# Mutating a nanobody against a NimA-like flavoprotein

The target was a nitroimidazole reductase NimA-like FMN-containing flavoprotein from Actinomycetes.

Target sequence: MTQEILDQRAAAVIEANKYLTLGTVDAAGLPWVTPVYFTPDGHDAFYWASSPDAAHSRNLTARPDVSIAIFDSSVPIGGGSAVYFRAYATEVPADELERCASVFAARFPELRSYTAAELSGASELRLYQAKPTEHWLMVRGSDPDYGTGTDSRHPVWPRG

Starting nanobody, numbered sequentially: QVQLQESGGGLVQPGGSLRLSCAASGSISRDNLMGWYRQTPGNQRELVATINTVGKANYADSLKGRFTISRENAENTVYLQMNSLKPEDTAIYYCKYRDIMGPAPFEPYWGQGTQVTVSS

Folding the sequences together gives this model.
Amino acid sequence: MTQEILDQRAAAVIEANKYLTLGTVDAAGLPWVTPVYFTPDGHDAFYWASSPDAAHSRNLTARPDVSIAIFDSSVPIGGGSAVYFRAYATEVPADELERCASVFAARFPELRSYTAAELSGASELRLYQAKPTEHWLMVRGSDPDYGTGTDSRHPVWPRG
Amino acid sequence: QVQLQESGGGLVQPGGSLRLSCAASGSISRDNLMGWYRQTPGNQRELVATINTVGKANYADSLKGRFTISRENAENTVYLQMNSLKPEDTAIYYCKYRDIMGPAPFEPYWGQGTQVTVSS
């Protein structure tokens, strides 16, 4: 019951935010961060479009273990909520590309949509996915229901 | 805003060489993809070569070994060295620039094109 509320809070943060911040590691072992706009596919994956030549795309291709943060930076200080992930990131496989591209295209109808053809072959863009392996909700120490006086990360299993 | 200045096209005999250049100016991202495409009448533009900011190049298979792309990042300029030119290489060659750094797929910028004519 308490866990269900935390899981629902995490799902709400994911659904309310248009961007995730992707953490990758470059060839020198240094951190690299890239915000991307994304589409969740239930609670199984996140999708975004990027060039395979981009630094973050090259990084994750060499080291597919990535980290992700999703949060709303526009809220007042002290009112923030965030979800954190460890994930495995790859290019979407060719045999899943049409389905995943359709899911990605549906979230933001005000934006230009990319067909599977525009995300493959001779195109300069690809579709990427991150599959979370661990999920955390940030709970502020001052949270009236769950706070313990110190900001903390609580394991969650978000449900869409 | 990005502006692309192409040069180096012209008329050449079969077996000859040309070197195209494209200088990018304006708001140039630190992580970008530049390259060359070509277009013959009645066809869509086709890839010739691309190069990213770390020097990784990609070529159309049919052109590998004859064409070489390179870049000078300090001047945001890419070059296409075209050797062993054939009449079928006759086309308008377009420079292309895409910002690949940011949170969204950015639309590319295109040059005006430079004509390469290989006459037999």

All structures and binding effects here came from computational prediction, not from measurement.

## 1. A104D

The binder's A104, in CDR3, rested against target Y37. Compared with the starting design, A104D produced looser predicted binding. No reliable pose emerged; in this setting, a charge may have been costly beside the aromatic ring.

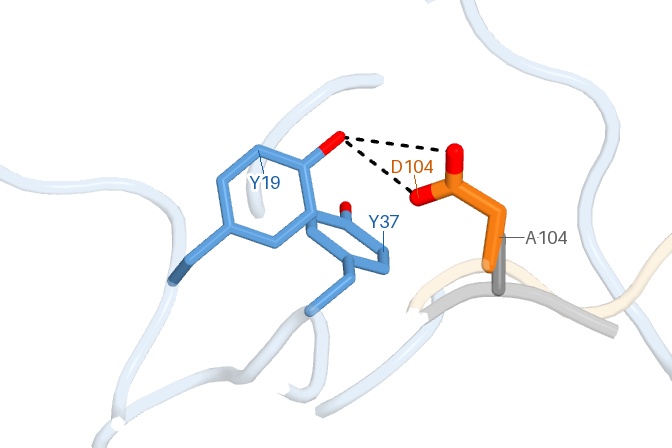
A104D with target Y19 and Y37, showing the old side chain in gray, the new one in orange and target residues in blue. In every panel, a dashed line is a polar contact in that particular model; the text goes by what most predictions agree on, which may be fewer bonds.

## 2. F106W

F106, in CDR3, had no consistent contact with the target. Versus the starting design, the F106W variant was probably a much weaker binder. Its placement was uncertain, leaving no contacts to explain the drop.

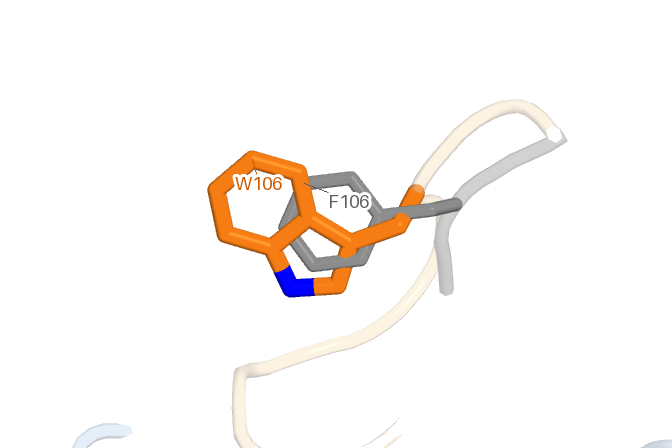
F106W, with no target residue close enough to draw.

## 3. L33N

L33, in CDR1, lay against target D53 and E124. For L33N, predicted binding was lower. The complex was poorly defined, and the shorter, polar asparagine may have lost leucine's fit.

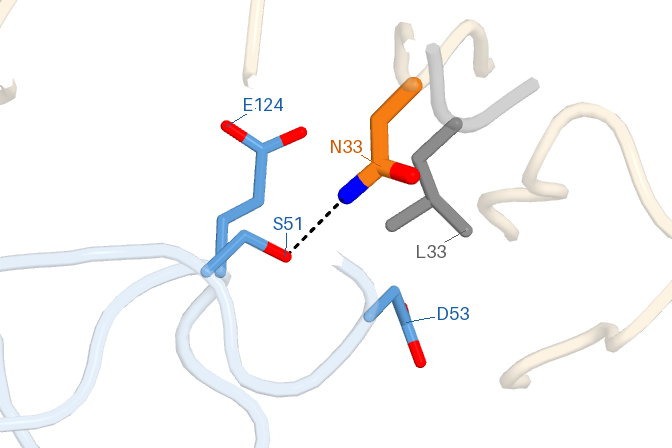
L33N with target S51, D53 and E124.

## 4. L33F

L33F put an aromatic ring in place of the same leucine beside target D53 and E124. This variant was predicted to engage the target far less strongly than the starting design did. It had no dependable pose, suggesting that shape mattered here as well as hydrophobicity.

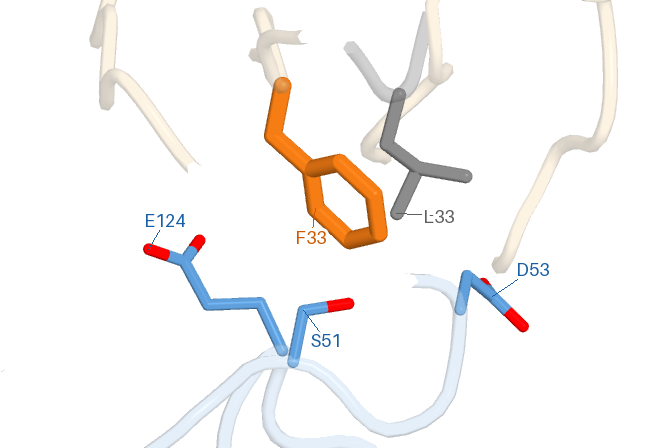
L33F with target S51, D53 and E124.

## 5. G102L

G102, in CDR3, only grazed target P35. G102L produced much looser predicted binding than the best design so far. The pose became uncertain, perhaps because the loop needed glycine's small size or backbone freedom.

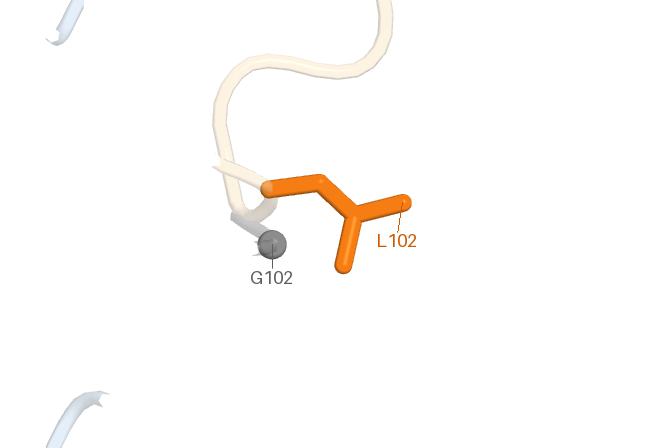
G102L, with no target residue near enough to show.

## 6. V54W + K96R + P105M

V54, in CDR2, leaned on target R58. In CDR3, K96 formed a salt bridge with target E124, and P105 sat against target Y37, A49 and L125. The triple variant was probably a much weaker binder than the best design so far. It could not be placed reliably. Three larger side chains may have crowded the interface, but none could be blamed individually.

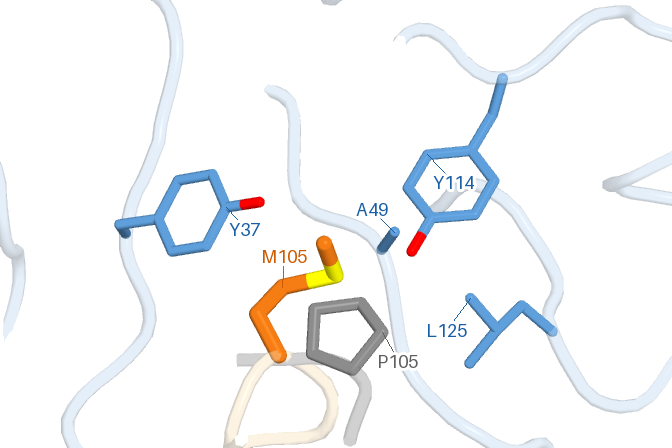
P105M with target Y37, A49, Y114 and L125.

## 7. E107D

E107, in CDR3, brushed target R112. For E107D, predicted binding was about steady. The shorter aspartate kept no regular contact, so that light touch seemed to contribute little. The starting design remained the best so far.

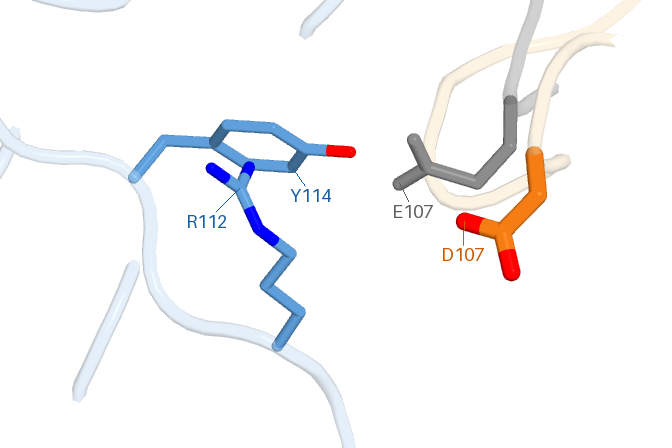
E107D with target R112 and Y114.

## 8. L33I + I100P + G102K

L33 touched target D53 and E124, and G102 skimmed target P35. I100, in CDR3, nestled against the target loop bearing S51, D53 and A54. The triple variant was predicted to engage the target far less strongly than the best design so far did. No clear pose was found. Adding a proline and removing a glycine could have distorted CDR3, though the mutations' effects were not separated.

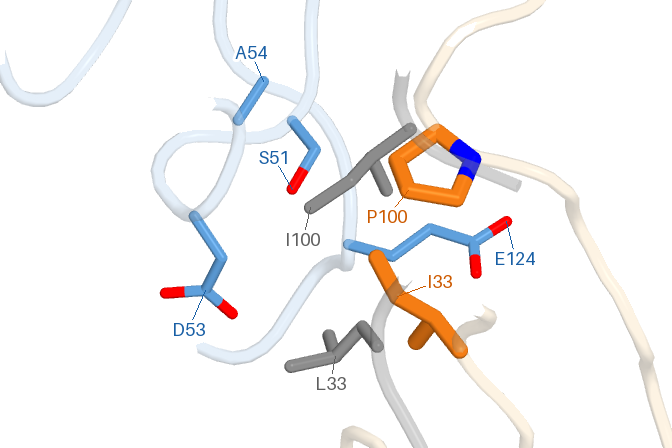
I100P and L33I with target S51, D53, A54 and E124.

## 9. K56Y

K56, in CDR2, made only glancing contact with target D53. K56Y produced much looser predicted binding than the best design so far. The binder's position became unclear. Opposite charges attract even without close contact, so the lysine may have mattered more than it appeared to.

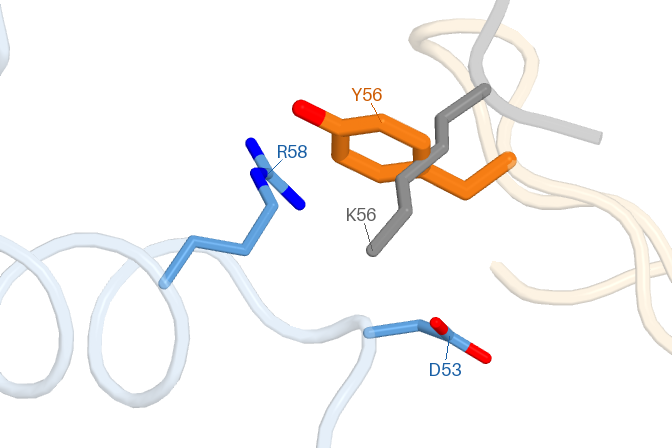
K56Y with target D53 and R58.

## 10. I100A

I100A trimmed the side chain lying against target S51, D53 and A54 to a methyl group. Versus the best design so far, this variant was probably a much weaker binder. It lacked a trustworthy pose, suggesting that isoleucine's branched shape helped seat CDR3 on this loop.

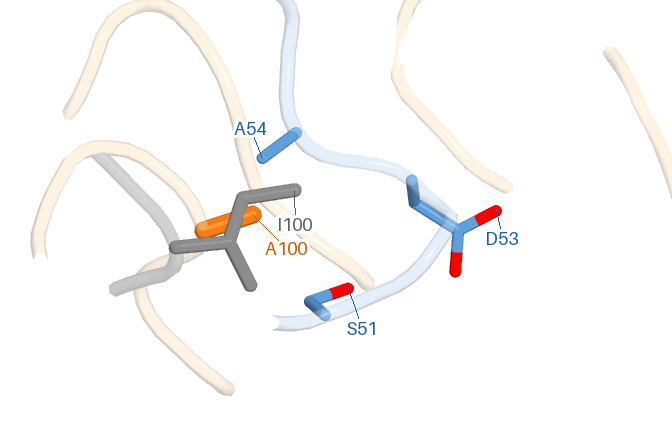
I100A with target S51, D53 and A54.

## 11. D31N + L33R + I100Y

D31, in CDR1, touched target A54, hydrogen-bonded to the backbone of target A55 and formed a salt bridge with target R58. L33 and I100 both met target D53. For the triple variant, predicted binding was far lower. The pose was unresolved, and either the lost charge or the larger side chains could have been responsible.

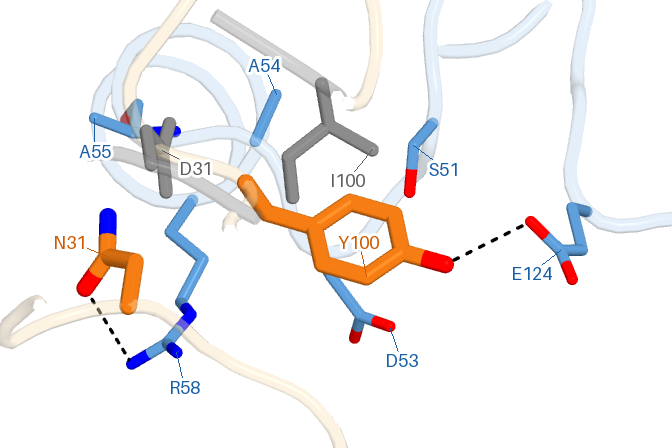
I100Y and D31N with target S51, D53, A54, A55, R58 and E124.

## 12. P105T

P105 fitted against target Y37, A49 and L125. The P105T variant was predicted to engage the target less strongly than the best design so far did. No convincing pose emerged. Threonine probably supplied neither proline's nonpolar ring surface nor its backbone rigidity.

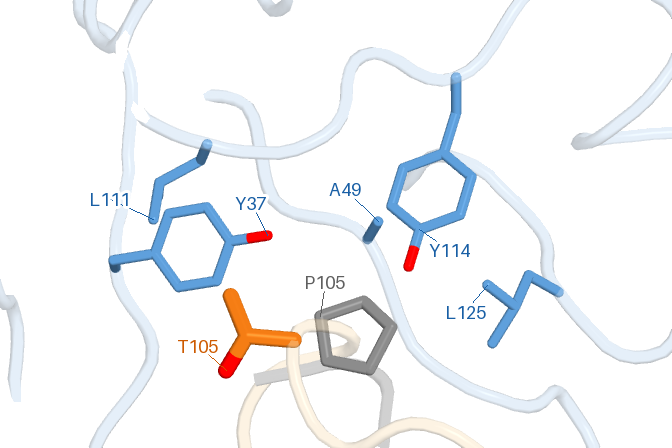
P105T with target Y37, A49, L111, Y114 and L125.

## 13. N52H

N52, in CDR2, lay against target D53 and hydrogen-bonded to it. N52H produced much looser predicted binding than the best design so far. The arrangement was uncertain. Histidine can also donate a hydrogen bond, but its ring may have been too bulky or poorly angled.

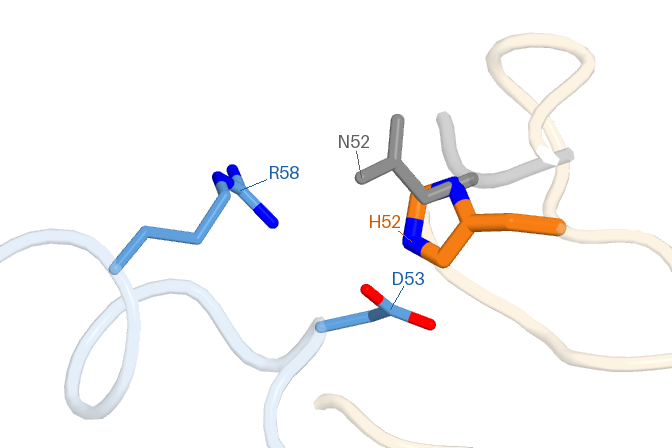
N52H with target D53 and R58.

## 14. L33M + V54I + P103I

L33 contacted target D53 and E124, and V54 contacted target R58. P103, in CDR3, rested on target Y19 and P35 and shared a backbone hydrogen bond with target Y37. The triple variant was probably a much weaker binder than the best design so far. It had no reliable placement. Losing proline may have disturbed the pairing with the target strand, although the other mutations could also have contributed.

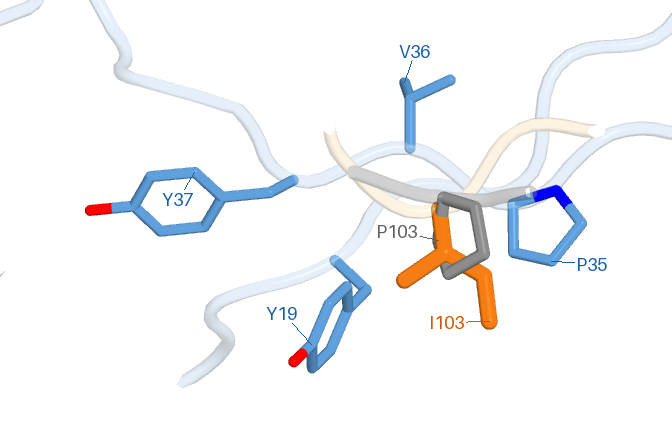
P103I with target Y19, P35, V36 and Y37.

## 15. M101E

M101, in CDR3, lightly touched target T34 and H56. For M101E, predicted binding was higher. Glutamate made the same faint contacts, while the salt bridge from binder D31 to target R58 disappeared, so the contacts did not explain the gain. M101E was carried forward in the new best design so far.

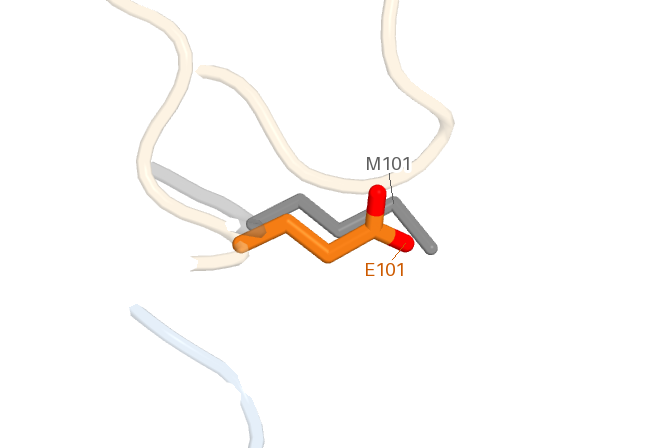
M101E, with no target residue close enough to draw.

## 16. A104D + F106W + E107D

In the M101E design, A104 rested on target Y37, F106 had no lasting contact, and E107 formed a salt bridge with target R112. The triple variant was predicted to engage the target more strongly than that design did, and all three mutations were kept.

D104 lay against target Y19 and hydrogen-bonded to it. W106 settled among target Y37, L111, R112 and Y114 and hydrogen-bonded to the backbone of R112, while D107 held no regular contact. Elsewhere, framework L47 reached target A122, and E101 met target A54 and took over D31's hydrogen bond to the target A55 backbone. Binder L33 lost contact with target D53, as did binder P105 with target L125.

Tryptophan's broad ring and hydrogen-bond donor plausibly suited this largely aromatic patch. Yet on the starting design, A104D and F106W had each lowered predicted binding, and E107D had been neutral. The gain therefore seemed to depend on the combination, on E101, or on both.

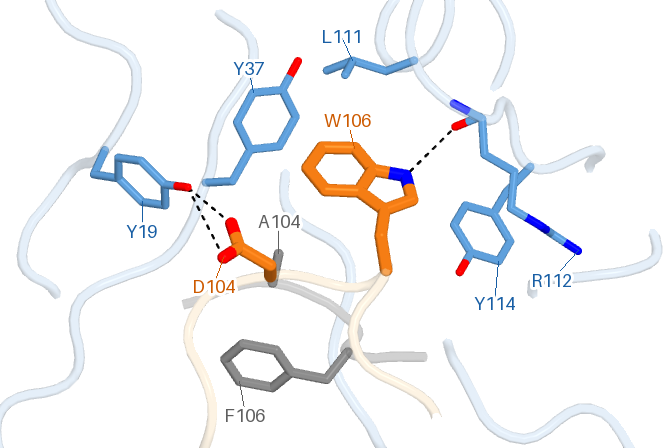
F106W and A104D with target Y19, Y37, L111, R112 and Y114.

## 17. P105R

P105 now touched target A49 and Y114, and its backbone hydrogen-bonded to Y114. P105R produced much looser predicted binding than the best design so far. No credible pose remained. As with threonine, losing the proline ring probably hurt, and a long, charged side chain may have fitted this mostly nonpolar site especially poorly.

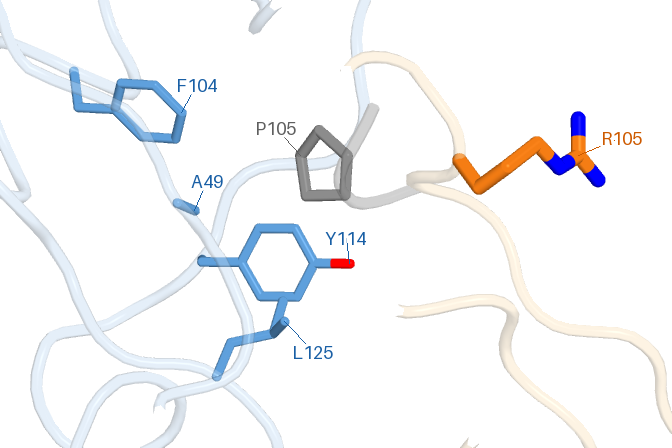
P105R laid onto the earlier design's pose, with target A49, F104, Y114 and L125.

## 18. P108Y

P108, near the end of CDR3, had no persistent target contact. Versus the best design so far, the P108Y variant was probably a much stronger binder, and the mutation was kept. Y108 only brushed target R112 and Y114, but binder R98 gained a hydrogen bond to target Y114, and binder P105 regained contact with target Y37. The benefit may have been indirect, with the replacement letting CDR3 settle more closely.

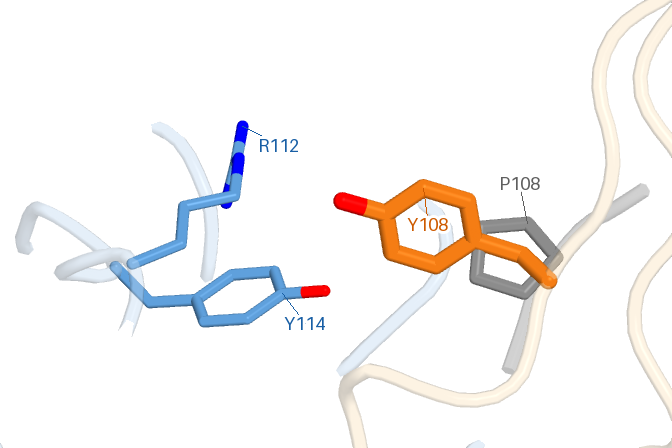
P108Y with target R112 and Y114.

## The final design

The best design overall carried M101E + A104D + F106W + E107D + P108Y. It had a confidently modelled interface and was predicted to bind far better than the starting design.

Final sequence: QVQLQESGGGLVQPGGSLRLSCAASGSISRDNLMGWYRQTPGNQRELVATINTVGKANYADSLKGRFTISRENAENTVYLQMNSLKPEDTAIYYCKYRDIEGPDPWDYYWGQGTQVTVSS

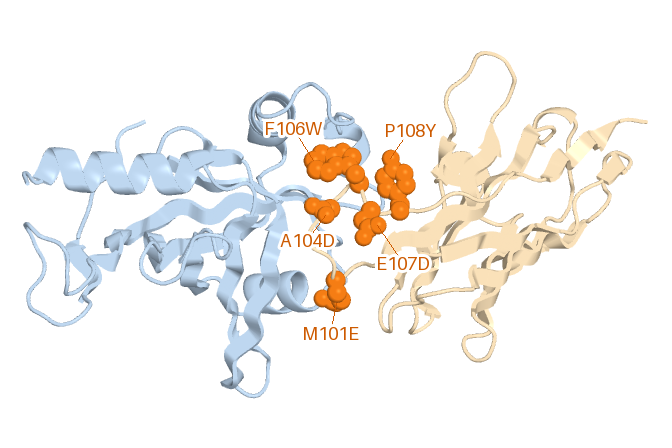
The final complex, with the target in pale blue, the binder in pale orange and the mutated side chains as orange spheres.

## What this target wants from a binder

The predictions favored a CDR3 shaped to the target's strands and neighboring loops. Binder I100 supplied a branched hydrophobe against target S51, D53 and A54, followed by glutamate at 101 and glycine at 102. Binder P103 and P105 placed compact rings around target Y19, P35, Y37, A49 and Y114. Aspartate at 104 and tryptophan at 106 added hydrogen bonds and aromatic contact, but were favored only together, alongside E101 and D107. In that setting, tyrosine was strongly preferred to proline at 108.

The target's acidic residues were met by positive charges and hydrogen-bond donors. In the final model, binder K96 and R98 formed salt bridges with target E124, and the binder's own framework Y37 hydrogen-bonded to it. Binder N52 and K56 held target D53.

The predictions argued against replacing L33 or P105, shrinking I100, adding bulk at G102, or putting rings in place of N52 or K56. They also cautioned against dismissing a mutation after testing it in only one background.